Scientist: The target is an ACT domain-containing protein from Archaea.

Target sequence: MKVNVDLRLKDVPGQLVLALEPISANGGNIVGVVHHRDVVVGGHITVNVTFEIKSEKILERILETWKEREIDVARLGSIYETISIEYLLVGDISTGELNDIVKEIESMEDLESINIRYSVSHLSNGKAAFLIGKVRKRETSEKIEELLNMKAQERGFLVIRSLED

Starting binder: SEPPEGLKKFQLDTGGKTYFIEVDLDDETLIIRIFDKDGNQLSRVQVSSIGMSESDVIIEIRDAVIDVLNQ

Backbone model:
Amino acid sequence: MKVNVDLRLKDVPGQLVLALEPISANGGNIVGVVHHRDVVVGGHITVNVTFEIKSEKILERILETWKEREIDVARLGSIYETISIEYLLVGDISTGELNDIVKEIESMEDLESINIRYSVSHLSNGKAAFLIGKVRKRETSEKIEELLNMKAQERGFLVIRSLED
Amino acid sequence: SEPPEGLKKFQLDTGGKTYFIEVDLDDETLIIRIFDKDGNQLSRVQVSSIGMSESDVIIEIRDAVIDVLNQ
Repeated sequence: MKVNVDLRLKDVPGQLVLALEPISANGGNIVGVVHHRDVVVGGHITVNVTFEIKSEKILERILETWKEREIDVARLGSIYETISIEYLLVGDISTGELNDIVKEIESMEDLESINIRYSVSHLSNGKAAFLIGKVRKRETSEKIEELLNMKAQERGFLVIRSLED
Repeated sequence: SEPPEGLKKFQLDTGGKTYFIEVDLDDETLIIRIFDKDGNQLSRVQVSSIGMSESDVIIEIRDAVIDVLNQ
């Protein structure tokens, strides 16, 4: 998920490091840091930070650390939730059927990315596809799972879902 | 591209039965374990992962699943 915040920092050395450290310590990726050129008020400056983290639990820990360090969150901006989905499709699946599935998924709102890797063994004639995607809403992930299960029932392939989302 | 390292967990629901699949991959070894809904191990496959592509790993998982379903 992407997080955008305005932090009120004391205008003293090391305050920016104290503000950014909890993000990195929790495995966050800092995307941008922008100083607002607003008037310094009461010895404080405003810094806008954009970062990526894995979960809302991580955000809660970062916010708690900022509170403990007396770093004021003046604005909590847009929060983008990115949900990872992973499926292994097993069975006699043609490239045409995979293309139809991709077209239907691509038409969905709040799809961020989709990647499909089709694998064939000439020795066993085994066929499998590994579908990896990112969506911005749980509703979209549920629609994808429903679509895959419906196509599996119609075409006779197996849908194997990841448990670590 | 190279296959991802680490432990991944999957679930298959088919024919009114539930199966859990564990895939443990490092740079030397691929281990695939398949369990029923009660946690009984139905299958364990171990192969060298040296020189495996992601497609090779995917096919090994597929083969392990199909073998269990054909028991």

Colleague: All structures and outcomes here are computed predictions, not laboratory measurements.

Scientist: The first mutant is R62I/L69Y, in the binder's helix. R62 rests against the target's V90, G126 and A128, while L69 only grazes target L158. Is the pair expected to increase affinity?

Colleague: No, a decrease is expected, and the complex has no reliable predicted pose. A short, branched isoleucine may lack arginine's reach, or tyrosine may be too bulky, but their effects can't be separated. The starting design stays.

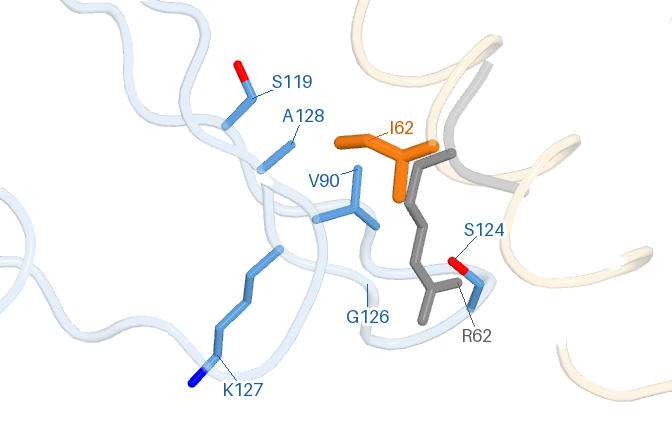
Binder substitution R62I near target V90, G126 and A128, with the old side chain gray, the new one orange and target residues blue. Dashes in these pictures mark polar contacts in a single prediction; the text counts only contacts that most of the models share.

Scientist: P4F changes a binder loop residue that has no stable contact with the target. Does the binder become less sticky?

Colleague: No, it is predicted to become stickier. F4 settles against the target's F130, and binder P3 picks up target I132. The aromatic ring probably extends the hydrophobic interface to a spot that proline leaves uncovered. This becomes the best design so far.

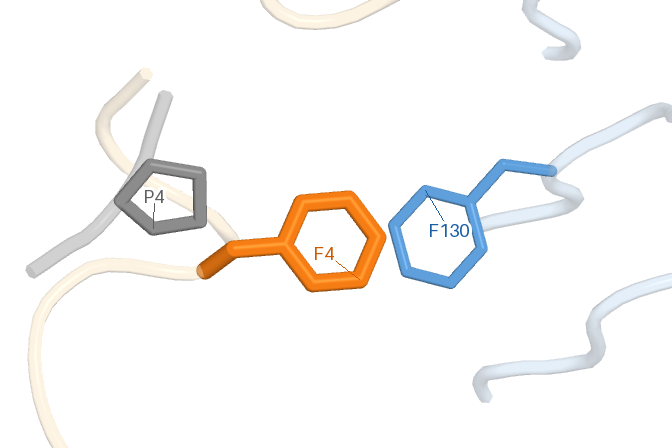
Binder substitution P4F beside target F130.

Scientist: Predict the consequence of R62L alone, replacing the arginine that lies on target V90, G126 and A128.

Colleague: Probably weaker engagement, so it is set aside. Leucine keeps those partners and adds target K127, but binder I58 loses target S119 and binder I66 loses target V90. The helix may sit less well with leucine, despite the extra local contact.

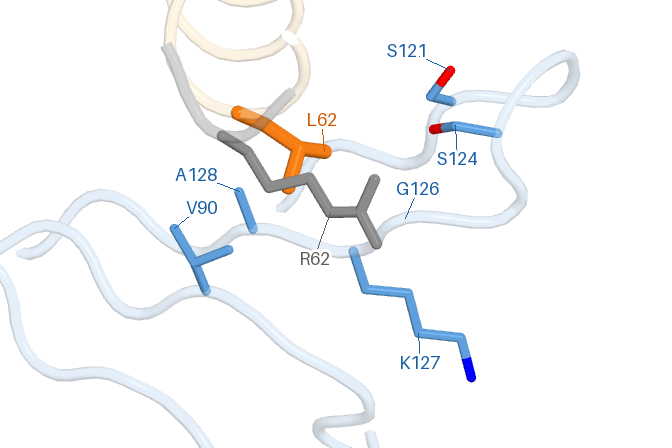
Binder substitution R62L near target V90, G126, K127 and A128.

Scientist: R62Y puts an aromatic ring at that same site, over target V90, G126 and A128. Should affinity rise?

Colleague: No, a large drop is expected, and R62 stays. With no trustworthy pose, I can only suggest that a rigid ring fits poorly where a flexible arginine can bend along the surface.

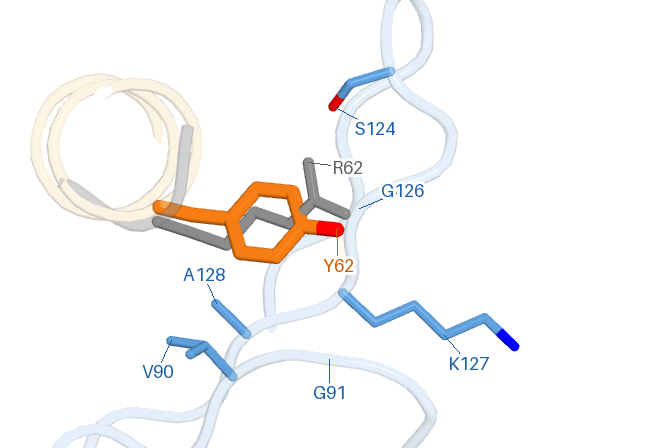
Binder substitution R62Y near target V90, G126 and A128.

Scientist: The binder's helix residue D63 just brushes target S124. With D63S, is the binder less sticky?

Colleague: Yes, it is predicted to be, so D63 is retained. Serine makes no lasting target contact, although binder R62 now leans on target K127 and hydrogen-bonds to its backbone. These contacts don't readily explain the decline.

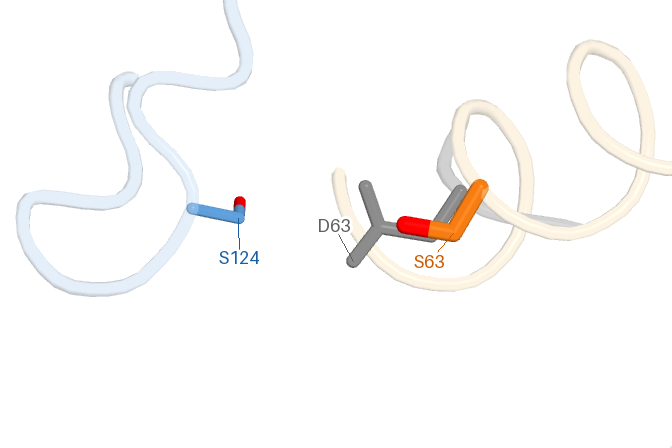
Binder substitution D63S near target S124.

Scientist: What would R62H do to engagement, with histidine taking over arginine's place against target V90, G126 and A128?

Colleague: Probably weaken it. Histidine still meets target V90 and G126 but misses A128. Every replacement tried here is shorter or stiffer than arginine and lacks its full positive charge, so reach, flexibility or charge could matter. The best design so far keeps R62.

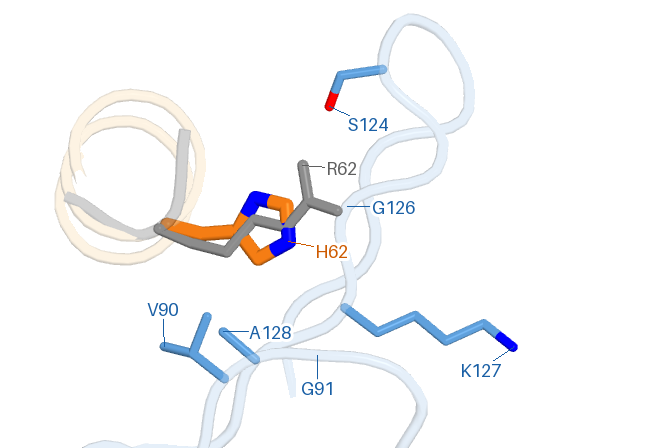
Binder substitution R62H near target V90, G126 and A128.

Scientist: I59V/D63K changes two binder helix positions. I59 lies along target S119, V120 and S121, and D63 lightly touches target S124. Is higher affinity expected?

Colleague: No, much lower affinity is expected, without a dependable pose, and neither is kept. Valine trims a packing side chain, and lysine reverses a charge not far from target K127. Either could contribute.

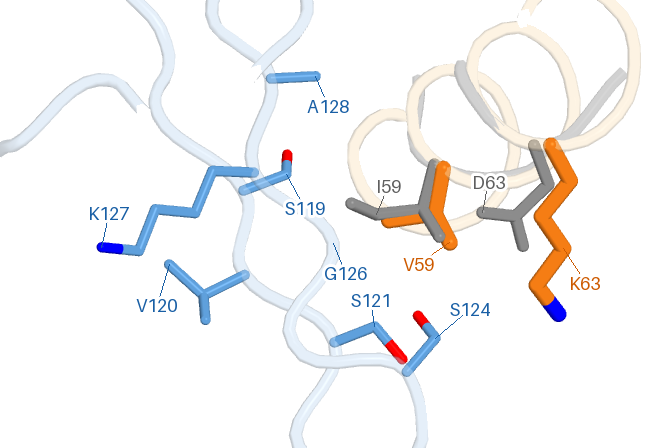
Binder substitutions I59V/D63K near target S119, V120, S121 and S124.

Scientist: The binder's helix residue E54 packs against target R117 and forms a salt bridge with it. Does E54V make the binder less sticky?

Colleague: No, the prediction is a stickier binder, and E54V joins P4F in the best design so far. The salt bridge goes, but valine still rests on target R117. Arginine has a hydrocarbon stem, and covering it may be worth more here than a charge pair competing with water.

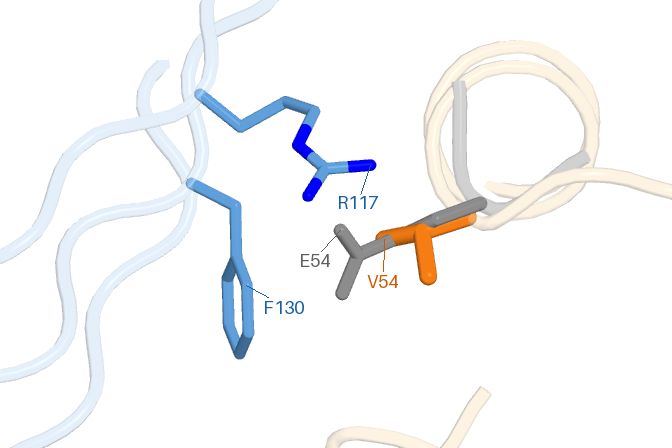
Binder substitution E54V near target R117 and F130.

Scientist: Predict the effect of I59F, which enlarges the binder residue lying on target S119, V120 and S121.

Colleague: Engagement probably weakens, so I59 stays. Phenylalanine keeps those contacts and reaches target G126 and K127. However, binder I58 loses target S119 and A128, and binder R62 loses target G126. The ring seems to gain its contacts by displacing its neighbours.

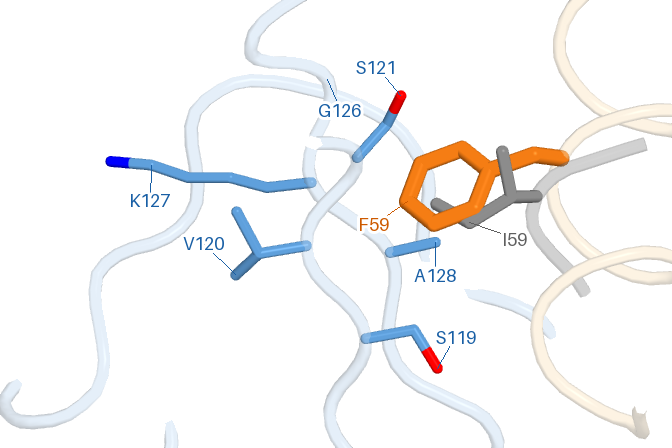
Binder substitution I59F near target S119, V120, S121, G126 and K127.

Scientist: L69E places a charge near the end of the binder's helix, where leucine grazes target L158. Is that expected to raise affinity?

Colleague: No, a large decrease is expected, and it is dropped. Glutamate finds no steady partner, and binder I58 loses target A128. A charge may be unwelcome at this hydrophobic edge, or leucine may support the binder's own fold. The small contact changes alone don't account for so large an effect.

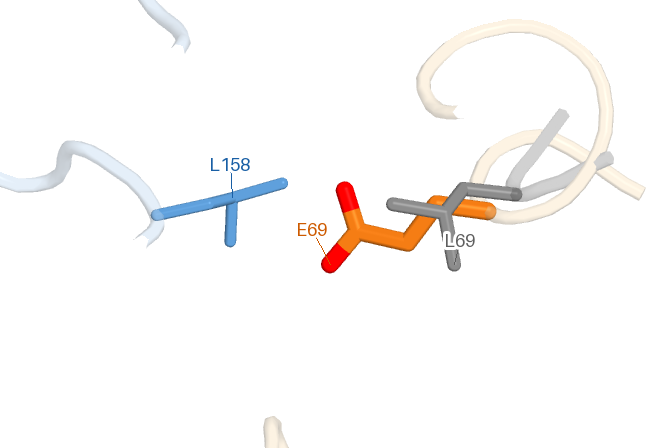
Binder substitution L69E near target L158.

Scientist: In the best design so far, binder F4 sits on target F130, and I21, in the binder's second strand, sits on target I160. Is F4L/I21A less sticky?

Colleague: Yes, far less by prediction, so both are discarded. L4 still touches target F130, but binder P3 loses it, and A21 has no stable target contact. Both substitutions shrink hydrophobic side chains and plausibly loosen the packing, though their shares are unknown.

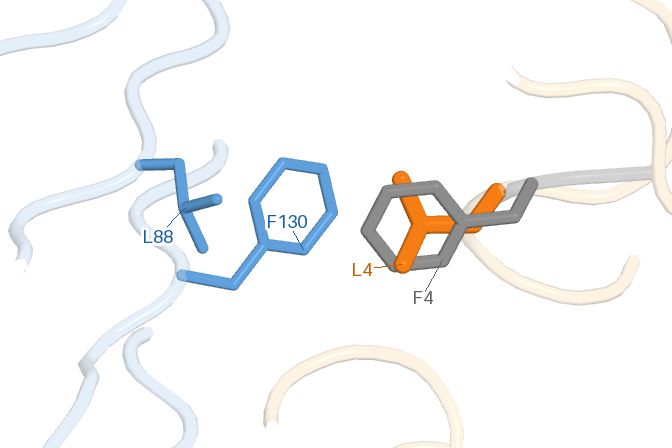
Binder substitution F4L, from F4L/I21A, near target L88 and F130.

Scientist: K8, in the binder's first strand, forms a salt bridge with target E86. What does K8N do to engagement?

Colleague: It probably weakens it, and K8 remains. Asparagine loses the bridge and only skims target E164. With both of these acidic target residues nearby, a long, positive side chain looks the better match.

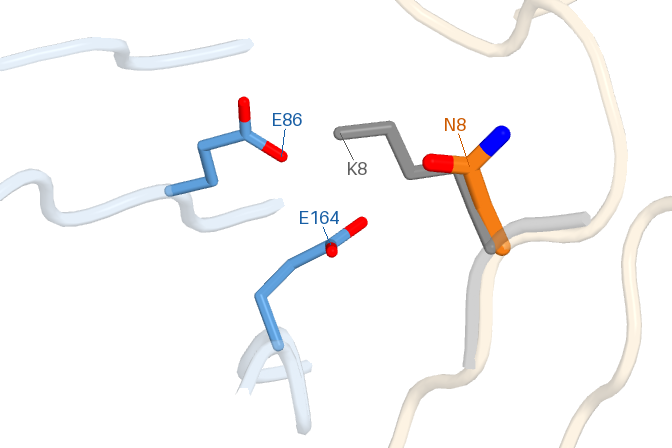
Binder substitution K8N near target E86 and E164.

Scientist: Consider Q11L/I59Y. Q11, in the binder's first strand, hydrogen-bonds to target R161 through both backbone and side chain, and packs against R161 and L163. Binder I59 lies on target S119, V120 and S121. Should affinity increase?

Colleague: No, a decrease is expected, and neither carries forward. L11 keeps only the backbone bond and the contact with target L163. Y59 merely brushes target S119, S124 and G126, while binder S55 loses its hydrogen bond to target S119 and binder R62 loses target A128. That resembles the disruption with I59F, but Q11L may contribute too.

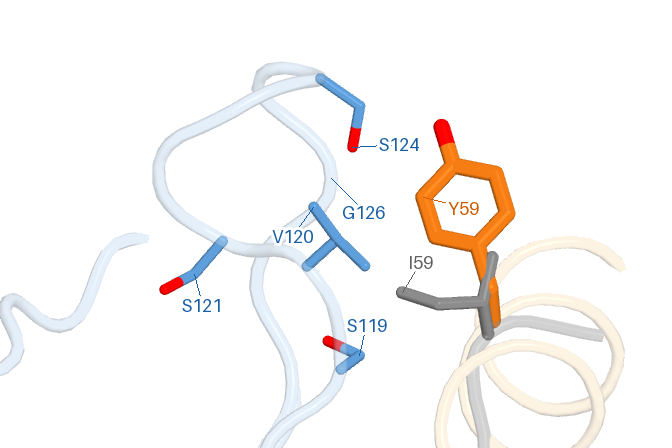
Binder substitution I59Y, from Q11L/I59Y, near target S119, S124 and G126.

Scientist: L7M/I59P changes a residue in the binder's first strand with no steady target contact, plus the isoleucine on target S119, V120 and S121. Is the binder less sticky?

Colleague: Yes, it is predicted to be much less sticky, so both are left behind. M7 grazes target E164, and P59 keeps only target S119. Binder R62 gains a hydrogen bond to the backbone of target G126, but binder S55 loses its bond to target S119. Proline tends to distort helices, making it the likelier cause, though it isn't tested alone.

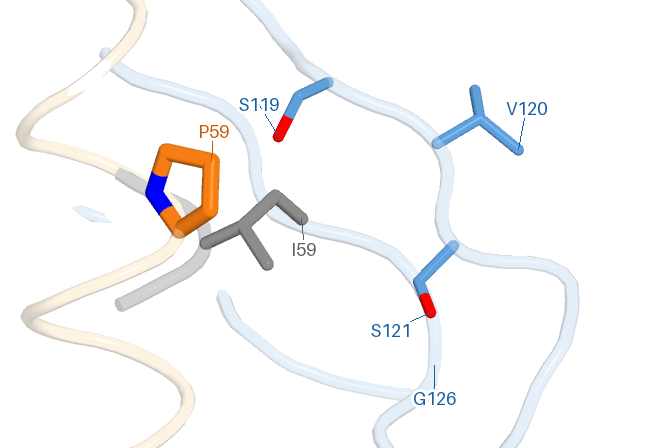
Binder substitution I59P, from L7M/I59P, near target S119, V120 and S121.

Scientist: F10, in the binder's first strand, nestles against target F130, I160, R161 and S162. Predict the consequence of F10D.

Colleague: Probably much weaker engagement, with no credible pose, so F10 stays. Aspartate removes a large ring and puts a charge in largely hydrophobic surroundings, where shedding its water would be costly.

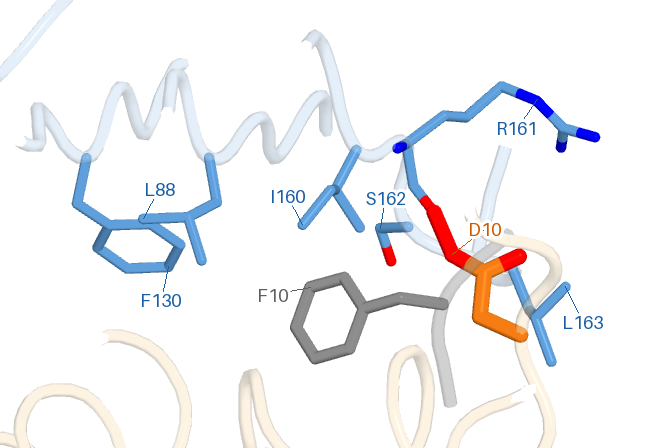
Binder substitution F10D near target F130, I160, R161 and S162.

Scientist: S55, in the binder's helix, hydrogen-bonds to target S119. Is S55D expected to increase affinity?

Colleague: Yes, an increase is expected, and S55D enters the best design so far. Aspartate keeps that hydrogen bond, packs against target S119 and adds a salt bridge with target R117. The likely advantage is that the arginine now has both a charged partner at binder position 55 and a nonpolar one at 54.

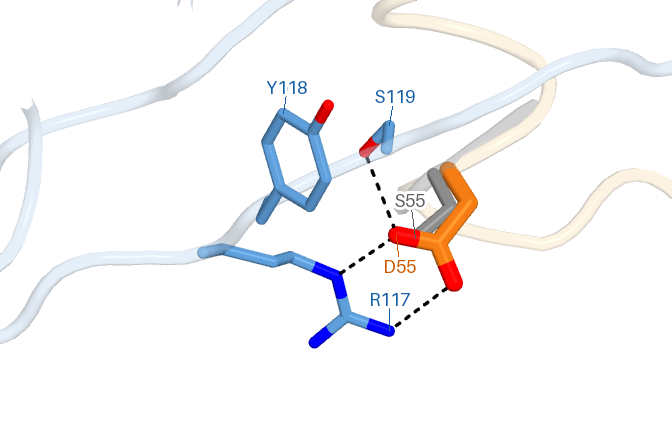
Binder substitution S55D near target R117 and S119.

Scientist: Take Q11K/Q46E. Binder Q11 hydrogen-bonds to target R161 and rests on R161 and L163. Q46, in the binder's fourth strand, has no stable target contact. Does the binder become less sticky?

Colleague: No, it is predicted to be stickier, and both are carried forward. K11 keeps the backbone bond to target R161 and the packing on target L163, but loses the side-chain bond and brings a like charge close to R161. E46 stays off the interface. Elsewhere, binder F10 gains target L88 and binder L69 settles on target L158, while binder I21 loses target I160. A subtle repacking may help, but the local contacts don't explain the gain, and neither substitution can take sole credit.

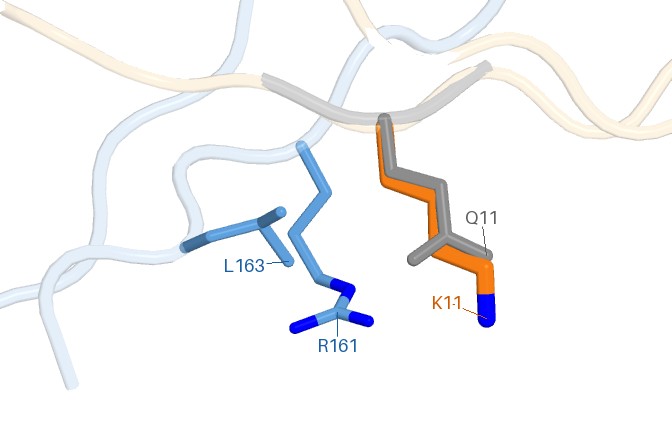
Binder substitution Q11K, from Q11K/Q46E, near target R161 and L163.

Scientist: F4P returns proline to the binder loop, where phenylalanine rests on target F130. What happens to engagement?

Colleague: It probably weakens, so F4 stays. P4 makes no steady contact, binder P3 loses target F130, and binder F10 and I58 both lose target L88. This mirrors P4F and suggests that the ring also steadies the packing around it.

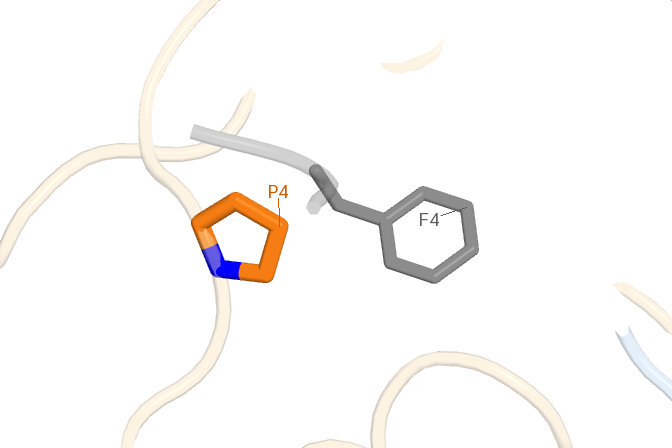
Binder substitution F4P, with the old binder laid onto the new pose and no target residue close enough to be drawn.

Scientist: Which design is best overall?

Colleague: The one carrying P4F/Q11K/Q46E/E54V/S55D. It is predicted to bind far better than the starting design, and its interface is modelled with confidence.

Final binder: SEPFEGLKKFKLDTGGKTYFIEVDLDDETLIIRIFDKDGNQLSRVEVSSIGMSVDDVIIEIRDAVIDVLNQ

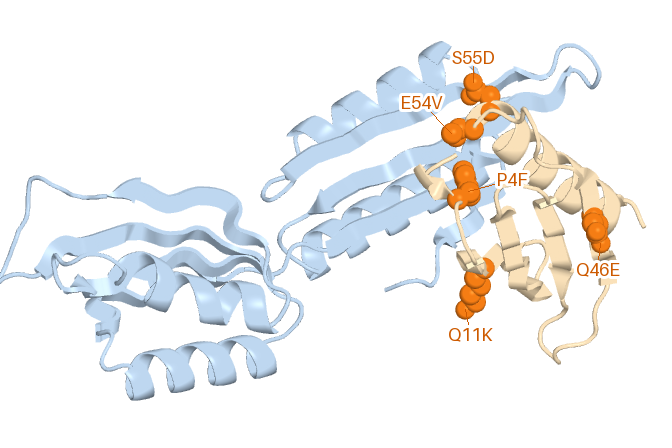
The whole final complex, with the target pale blue, the binder pale orange and the side chains that differ from the start as orange spheres.

Scientist: So what does this target want from a binder?

Colleague: The predictions favor a strand and a helix sharing a hydrophobic patch. The binder's first strand pairs with the target through backbone hydrogen bonds, K9 to target L163 and K11 to target R161. Binder F10 supplies a large nonpolar ring against target L88 and I160, and binder K8 a positive charge for target E86 and E164. In the loop, they favor an aromatic residue at binder position 4 to cover target F130.

Along the binder's helix, they favor a small hydrophobic residue at 54 and an acid at 55, both meeting target R117. Isoleucine is preferred at 59, along target S119 to S121, and arginine at 62, across target V90, G126 and A128. Aspartate does better than serine at 63, and leucine suits 69, beside target L158. Binder L12, I58, I61, V65 and I66 add hydrophobic packing, though none is varied here.

The predictions argue against acids at binder positions 10 and 69, rings at 59 and 62, and loss of the charge at 8. Proline in the helix and smaller side chains at 4 and 21 also look risky, though that evidence comes mostly from paired substitutions. An added contact is a poor bargain when it costs neighbouring residues theirs.